# Nanobody substitutions against a SpoVG family protein

The target is a SpoVG family protein from an Elusimicrobiota bacterium, possibly a single domain of it. The site spans several strands, a short loop and an adjacent helix, mixing hydrophobic and charged side chains.

Target sequence: MERQKDMLGLETKVRVLREPMAFGSAHLLGFAELVIGGAFVIRDIRILKVGKDGGEAVFVAFPSRRWNGKGEEKKFYDVAFPITAESYRLATASILKAFEEAGAKA

Starting nanobody, 119 residues: QVQLVESGGGLVQAGGSLRLSCAASGSILYINQMGWYRQAPGKQRELVAAINVGDRTKYADSVKGRFTISRDNAKNTVYLQMNSLKPGDTAVYYCNLWGFRHSGTYDYWGQGTQVTVSS

Computed backbone of the complex, before any changes:
Amino acid sequence: MERQKDMLGLETKVRVLREPMAFGSAHLLGFAELVIGGAFVIRDIRILKVGKDGGEAVFVAFPSRRWNGKGEEKKFYDVAFPITAESYRLATASILKAFEEAGAKA
Amino acid sequence: QVQLVESGGGLVQAGGSLRLSCAASGSILYINQMGWYRQAPGKQRELVAAINVGDRTKYADSVKGRFTISRDNAKNTVYLQMNSLKPGDTAVYYCNLWGFRHSGTYDYWGQGTQVTVSS
């Protein structure tokens, strides 16, 4: 029986890096995996620290691929991610909470 | 496309309270953090409070203990409860949503709401 509260049955696993790694203009802090309904997994979800003037924040970066389209600069496109606002919020919240709990124990 | 509507600003005496609201319409997919910034005349815009989708909060030191950020996901709304207001809190307050997609960040800003605290 599928759970009423969590229609997708989302489970997350997070691995925090000992030291942040440079990742373009951001810093890679760790990785996550998202298990969906006990049946599918999204791996290679990155946890990134991004700065802007006067502050910084932690973001969840779902898997993406590089695209070399005609006449355009190289771009990245997310390829595996929740496509509804509620599912995106739930998945991202679960990953961020797990990341902060794991980081607090370091 | 996301549109942000701030409300709740106004004139208040020192020691008083105001509650700011920011309602987001349209798709808020990819948003990781919501927050409030303020800008006083002649000063740079500064972060006042932020809350991420995992409910972790941040506050500027100058407002810690007096201001509380919260959100209502059902209404796509973020709130700033401002208590024990001081003349130094006078500023235009801006709602901000900050997201990440396709290996880059982006944000949305409201047009701002004036808060004026008289002594």

All structures and effects described here come from computation, not from experiment. Numbering is sequential along each chain and follows no antibody scheme. Substitutions are always in the nanobody, and each mutant is built on and compared with the best design so far, called the reference.

## 1. Gly54Ala + Gly104Arg

Gly54 in CDR2 grazes target Ala93, Leu96 and Lys97, while Gly104 in CDR3 has no steady partner. The mutant outperforms the starting design in silico and becomes the reference. Ala54 packs against target Ala93 and Lys97, and Arg104 makes no lasting contact. The added methyl plausibly fills a gap beside the helix, although neither substitution is tested alone.

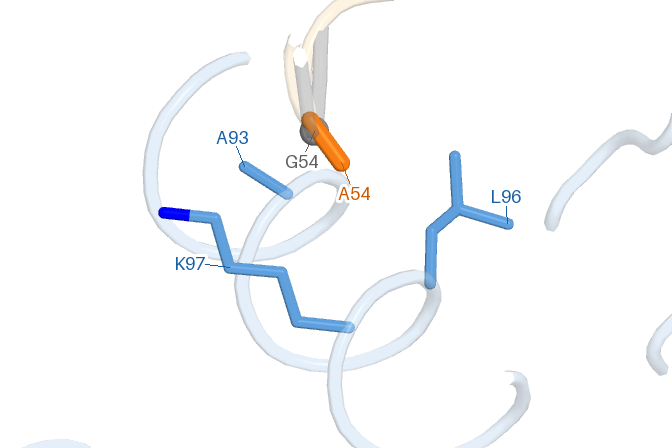
Gly54Ala near target Ala93, Leu96 and Lys97, with the old side chain gray, the new one orange and target residues blue. Only one of the repeated predictions is pictured each time, with dashes for its possible hydrogen bonds; the text counts only contacts that most of the models share.

## 2. Gln33Arg + Phe100Pro + Arg101Thr

Gln33 in CDR1 brushes target Glu56 and Ala57. In CDR3, Phe100 packs against target Leu48, Phe59 and Ala61 and hydrogen-bonds through its backbone to Tyr88, while Arg101 skims Asp78. Predicted binding is much weaker. Arg33 gains a salt bridge to target Asp53, but Pro100 keeps only Phe59, which Thr101 hardly reaches. Losing the aromatic ring from this hydrophobic patch probably outweighs the new charge pair.

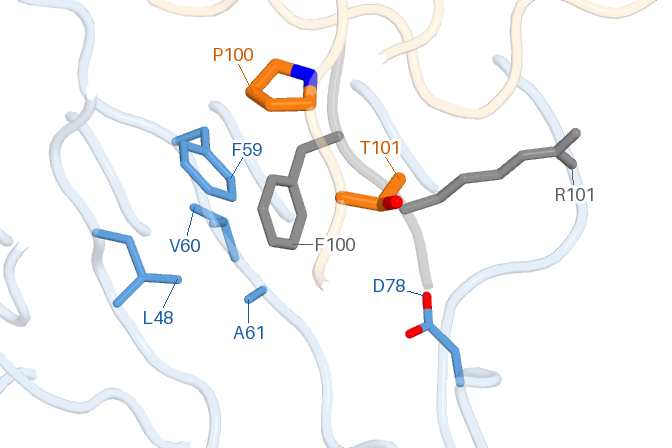
Phe100Pro and Arg101Thr with target Leu48, Phe59, Ala61 and Asp78.

## 3. Asn52Trp + Arg56His + Lys58Arg

In CDR2, Asn52 lies loosely by target Leu96 and Glu100, Arg56 rests on Glu100, and Lys58 hydrogen-bonds to the Glu56 backbone. The mutant underperforms badly in silico. The pose shifts, with Trp52 against target Lys52, Glu56 and Ala57, His56 disengaged and Arg58 grazing Gly54 and Gly55. Tryptophan may be too bulky for the original arrangement.

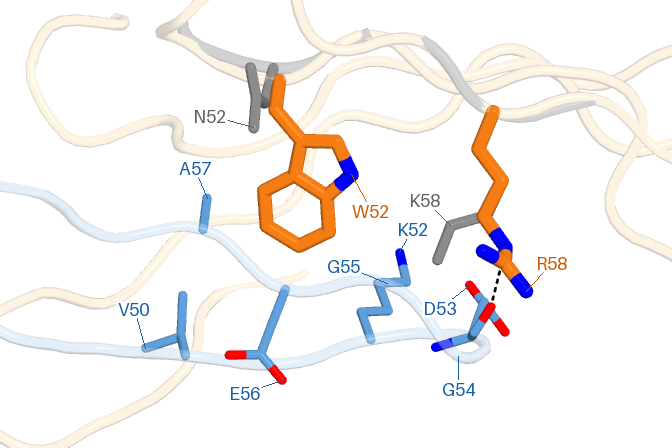
Asn52Trp and Lys58Arg near target Lys52, Glu56 and Ala57, with the old binder laid onto the new pose.

## 4. Val53Ile + Arg56Ser + His102Asn

Val53 packs on target Thr92 and Ala93, and Arg56 on Glu100. His102 in CDR3 lies against target Tyr77 and Asp78, hydrogen-bonding with the latter's backbone. Predicted binding is improved, making this the new reference. Ile53 covers target Tyr88, Arg89 and Thr92, while Ser56 and Asn52 both hydrogen-bond to Glu100. Asn102 keeps the Asp78 bonds and adds packing on Phe76. Broader helix coverage and short hydrogen-bond donors may both contribute.

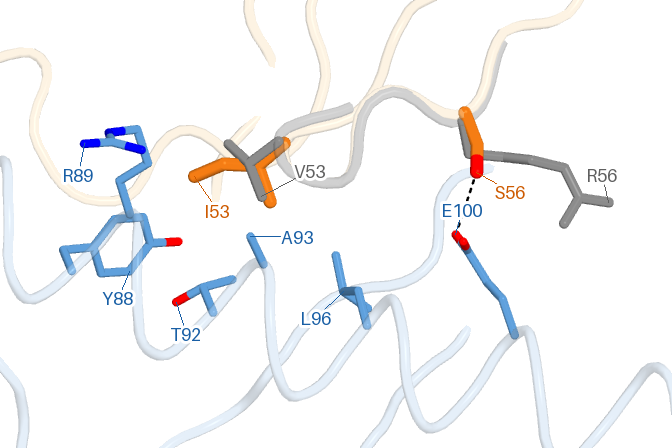
Val53Ile and Arg56Ser with target Tyr88, Arg89, Thr92 and Glu100.

## 5. Ile28Thr + Ser103Gly

Ile28 in CDR1 has no stable contact, whereas Ser103 in CDR3 hydrogen-bonds to target Ser64 and packs on Phe76. Predicted binding is essentially unchanged, so the reference stays. Thr28 is also free, and Gly103 only brushes target Phe76 and Asp78. The serine's hydrogen bond appears dispensable.

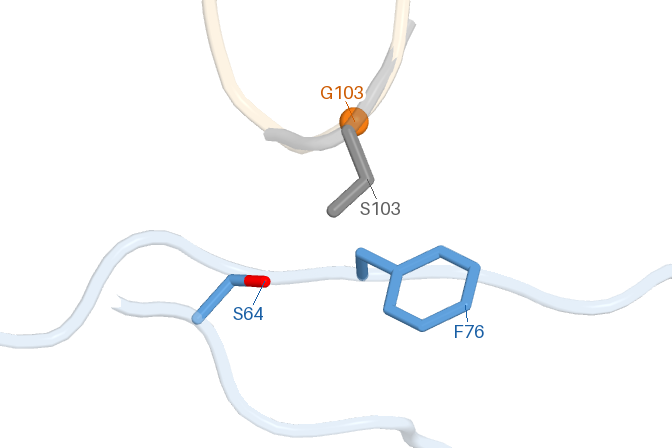
Ser103Gly beside target Ser64 and Phe76.

## 6. Ala54Gly + Phe100Val + Asn102His

Ala54 touches target Lys97, Phe100 covers Leu48, Phe59 and Ala61, and Asn102 sits on Phe76 and Tyr77 while bonding to Asp78. The combination is predicted to be severely damaging. Gly54 loses target Lys97, His102 loses Phe76 and part of the Asp78 bonding, and Val100 reaches only Phe59. Valine is probably too short for the patch, though both reversions may add to the cost.

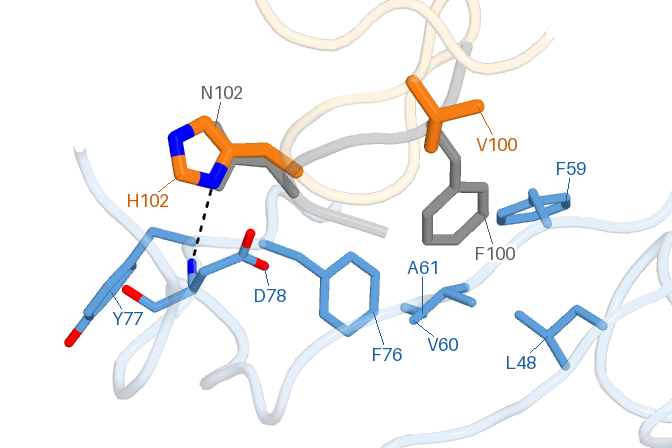
Asn102His and Phe100Val with target Leu48, Phe59, Ala61, Phe76, Tyr77 and Asp78.

## 7. Ala54Pro + Asn96Gly + Trp98Phe

Ala54 meets target Lys97. In CDR3, Asn96 hydrogen-bonds to target Lys52, and Trp98 spreads over Val50, Gly51, Lys52, Glu56, Ala57 and Phe59. These substitutions are predicted to diminish binding sharply. Phe98 retains only target Lys52, Gly96 touches nothing, and Pro54 moves to Ala93, while CDR2 loses its bonds to Glu100. The smaller ring seems unable to span the strands, but proline may also disturb CDR2.

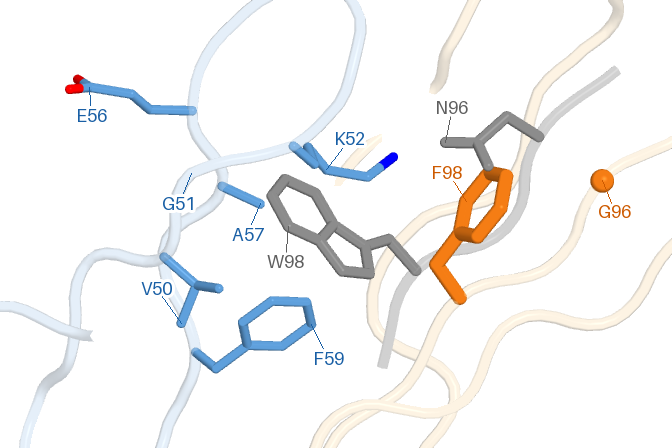
Trp98Phe and Asn96Gly with target Val50, Lys52, Ala57 and Phe59.

## 8. Ser103Thr + Thr105Leu

Ser103 engages target Ser64 and Phe76, and Thr105, also in CDR3, rests on Val50. Predicted binding is reduced. Thr103 keeps target Phe76 without the Ser64 bond, and Leu105 covers Val50 and Phe59. Since the Gly103 mutant loses that bond harmlessly, added bulk is a likelier cause, though the contacts do not establish it.

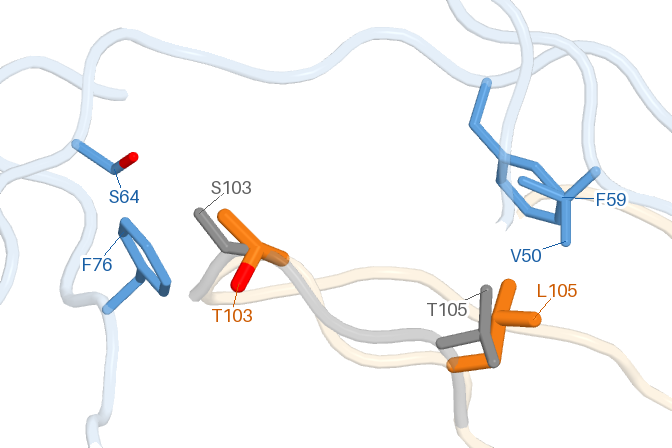
Ser103Thr and Thr105Leu with target Val50, Phe59, Ser64 and Phe76.

## 9. Ile31Val + Ser56Ile

Ile31 in CDR1 just reaches target Tyr88, and Ser56 hydrogen-bonds to Glu100. The pair is predicted to be tolerated, without displacing the reference. Val31 behaves like isoleucine, while Ile56 packs on target Glu100, whose bonds to positions 52 and 56 disappear. Nonpolar contact apparently can stand in for them.

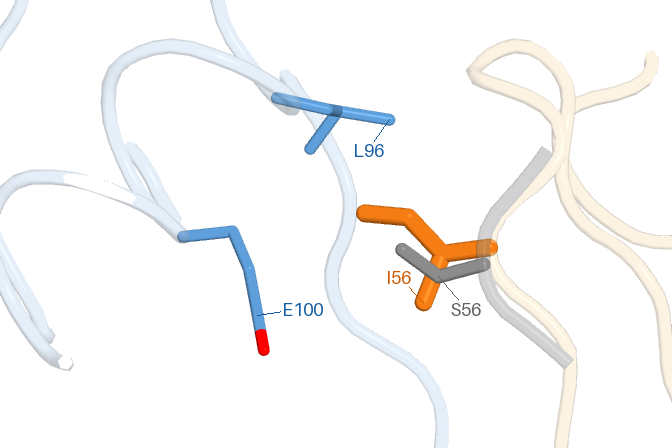
Ser56Ile near target Leu96 and Glu100.

## 10. Ser56Thr + Ser103Phe + Thr105Gln

Ser56 bonds to target Glu100, Ser103 contacts Ser64 and Phe76, and Thr105 touches Val50. This mutant underperforms the reference in silico. Thr56 preserves its bond, Phe103 packs on target Phe23 and Phe76, and Gln105 adds a bond to the Gly51 backbone. However, Phe100 loses target Ala61, and the Asn102 backbone releases Asp78. Larger side chains may nudge CDR3 out of position.

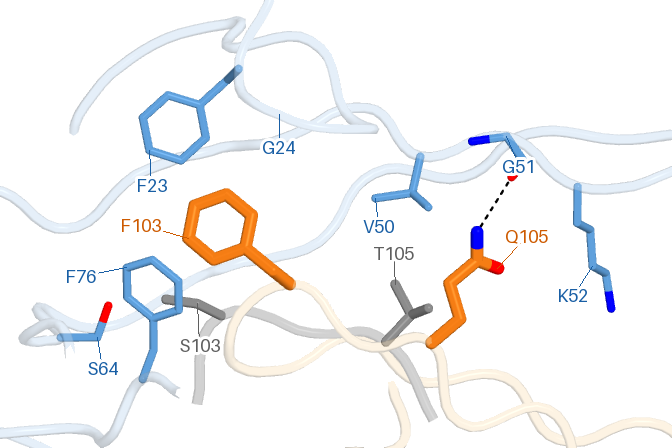
Ser103Phe and Thr105Gln with target Phe23, Val50, Gly51, Ser64 and Phe76.

## 11. Thr105Ser + Asp107Asn

Thr105 lies on target Val50, and Asp107 in CDR3 forms a salt bridge with Lys52. Predicted binding stays about level, and the reference is kept. Ser105 contacts target Phe59 instead, and Asn107 scarcely meets Lys52. The salt bridge seems to contribute little, as is common for exposed charge pairs.

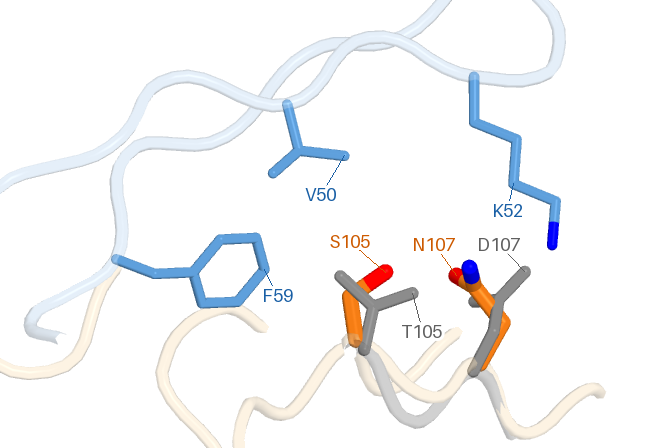
Thr105Ser and Asp107Asn with target Val50, Lys52 and Phe59.

## 12. Tyr30Leu + Ile31Arg + Lys58Pro

Tyr30 in CDR1 packs against target Phe81 and Tyr88, while Ile31 grazes Tyr88 and Lys58 grazes Glu56. Predicted binding is greatly reduced. The nanobody adopts a different pose, with Leu30 and Pro58 disengaged and Arg31 skimming target Phe81. Lost aromatic packing or a proline-distorted strand could each be responsible.

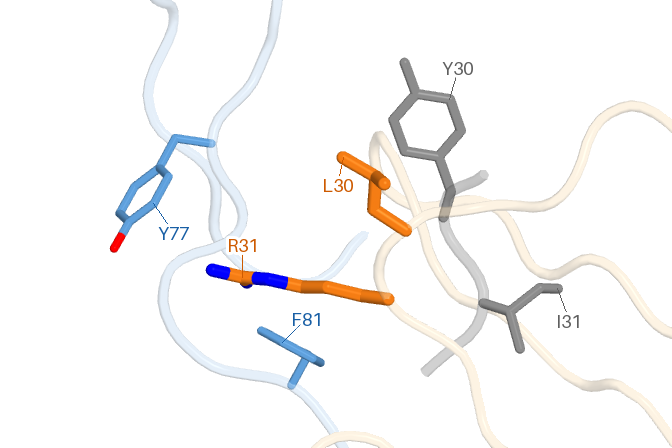
Tyr30Leu and Ile31Arg near target Tyr77 and Phe81, with the old binder laid onto the new pose.

## 13. Ile28Thr + Leu29Ile + Asp107Ala

Ile28 is free, its CDR1 neighbor Leu29 packs on target Thr84 and Ala85, and Asp107 pairs with Lys52. The set is predicted to boost binding and is carried forward as the reference. Ile29 and Ala107 make no steady contact, and Thr28 only brushes target Ala85. Yet Tyr30 now packs on target Ala85 and Arg89, and Ile31 gains Ala85, while Asn32 releases Phe59 and Tyr88. The benefit may be indirect, through CDR1 resettling on the helix.

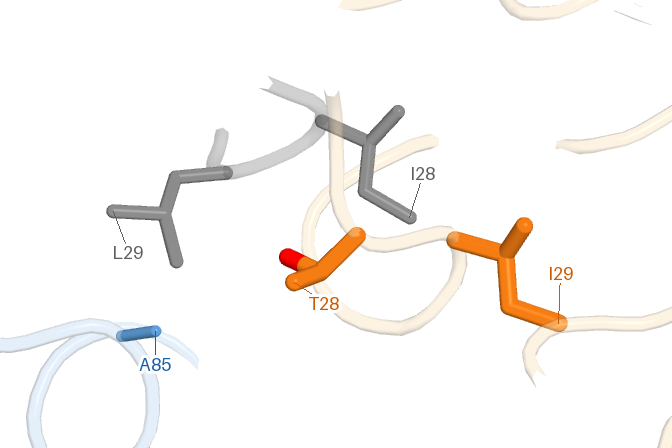
Leu29Ile and Ile28Thr near target Ala85, with the old binder laid onto the new pose.

## 14. Tyr30Arg + Ile31Val + Asn52Trp

Tyr30 and Ile31 both rest on target Ala85 and Arg89, with Ile31 also on Tyr88, and Asn52 bonds to Glu100. Predicted binding is far weaker. No reliable pose emerges, so the new contacts are unknown. Val31 is tolerated in mutant 9, which casts suspicion on bulky Trp52 or on placing Arg30 near the like charge of target Arg89.

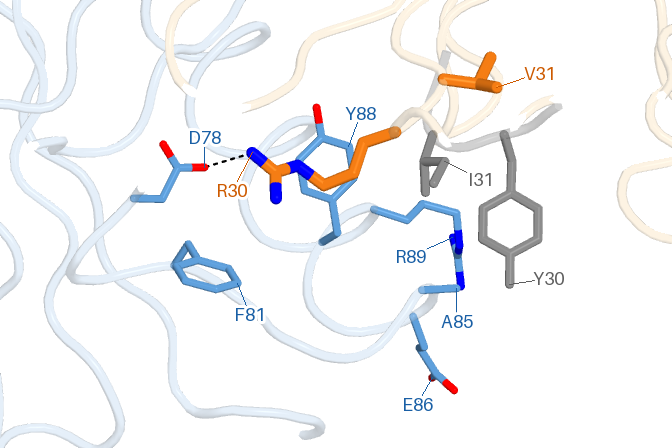
Ile31Val and Tyr30Arg with target Phe81, Ala85, Tyr88 and Arg89.

## 15. Tyr30Phe + Lys58Leu + Phe100Ile

Tyr30 contacts target Ala85 and Arg89, Lys58 forms a salt bridge with Glu56, and Phe100 covers Leu48, Phe59 and Ala61, its backbone bonded to Tyr88. The substitutions are predicted to be damaging. Phe30 shifts to target Phe81 and Tyr88, Leu58 loses contact, and Ile100 keeps only Phe59 and Ala61. Isoleucine may fill the patch incompletely, but the losses cannot be separated.

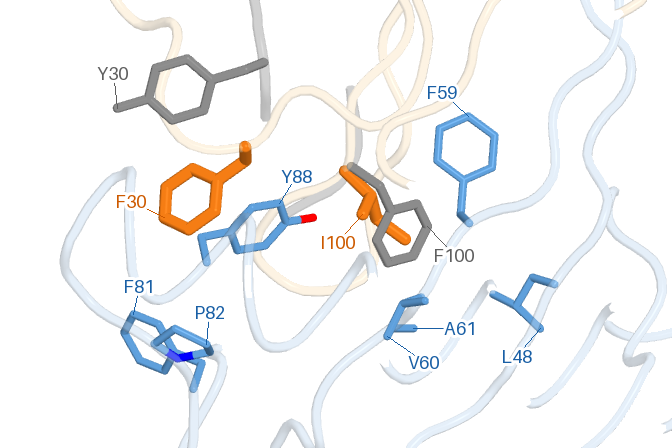
Phe100Ile and Tyr30Phe with target Leu48, Phe59, Ala61, Phe81 and Tyr88.

## 16. Asn52Tyr + Gly99Arg

Asn52 hydrogen-bonds to target Glu100, and Gly99 in CDR3 lightly touches Phe59. In silico, the mutant underperforms by a wide margin. Tyr52 finds no steady partner, Arg99 still only grazes target Phe59, and Tyr30 and Ile31 leave Ala85. As with tryptophan, a large ring may fit poorly at position 52, although replacing glycine could also strain CDR3.

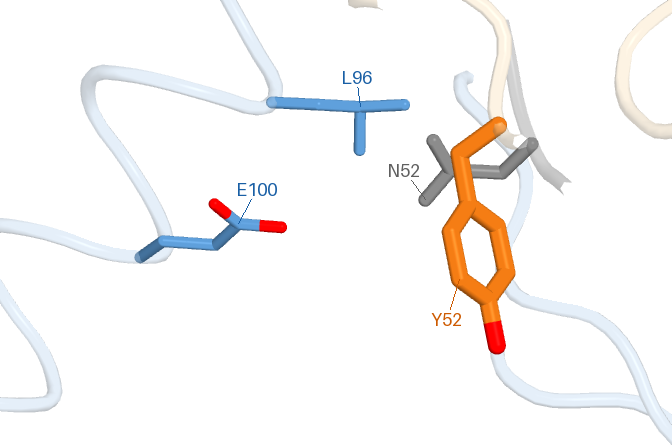
Asn52Tyr near target Leu96 and Glu100.

## What the predictions favor

The best design is mutant 13, which carries Ile28Thr + Leu29Ile + Val53Ile + Gly54Ala + Arg56Ser + His102Asn + Gly104Arg + Asp107Ala. Its interface is confidently modelled, and its predicted binding is much stronger than the starting design's.

Final sequence: QVQLVESGGGLVQAGGSLRLSCAASGSTIYINQMGWYRQAPGKQRELVAAINIADSTKYADSVKGRFTISRDNAKNTVYLQMNSLKPGDTAVYYCNLWGFRNSRTYAYWGQGTQVTVSS

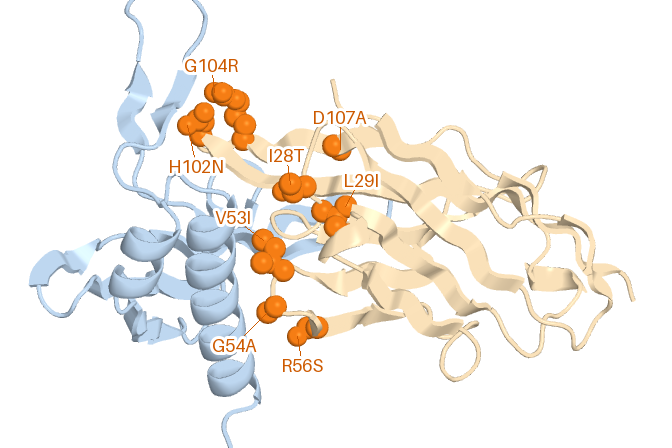
The final complex, with the target pale blue, the binder pale orange and side chains that differ from the start as orange spheres.

On the strands, the predictions favor large aromatics in CDR3: Trp98 across target Val50, Lys52, Ala57 and Phe59, and Phe100 over Leu48, Phe59 and Ala61. Asn102 supplies backbone hydrogen bonding to target Asp78, and positions 103 and 105 do best when small.

On the helix, they favor Tyr30 and Ile31 against target Ala85 and Arg89, with hydrophobic Ile53 and small Ala54 along the face from Arg89 to Lys97. Compact Asn52 suits target Glu100, where binder position 56 accepts serine or isoleucine. Lys58, paired with target Glu56, is worth retaining, whereas the salt bridge from position 107 appears unnecessary.

The changes to avoid are smaller residues at binder positions 98 and 100, aromatics at 52, added bulk at 103 and 105, and replacement of Tyr30. Every proline-containing mutant also fares poorly. Because substitutions always come in groups, these preferences remain inferences from the predicted patterns.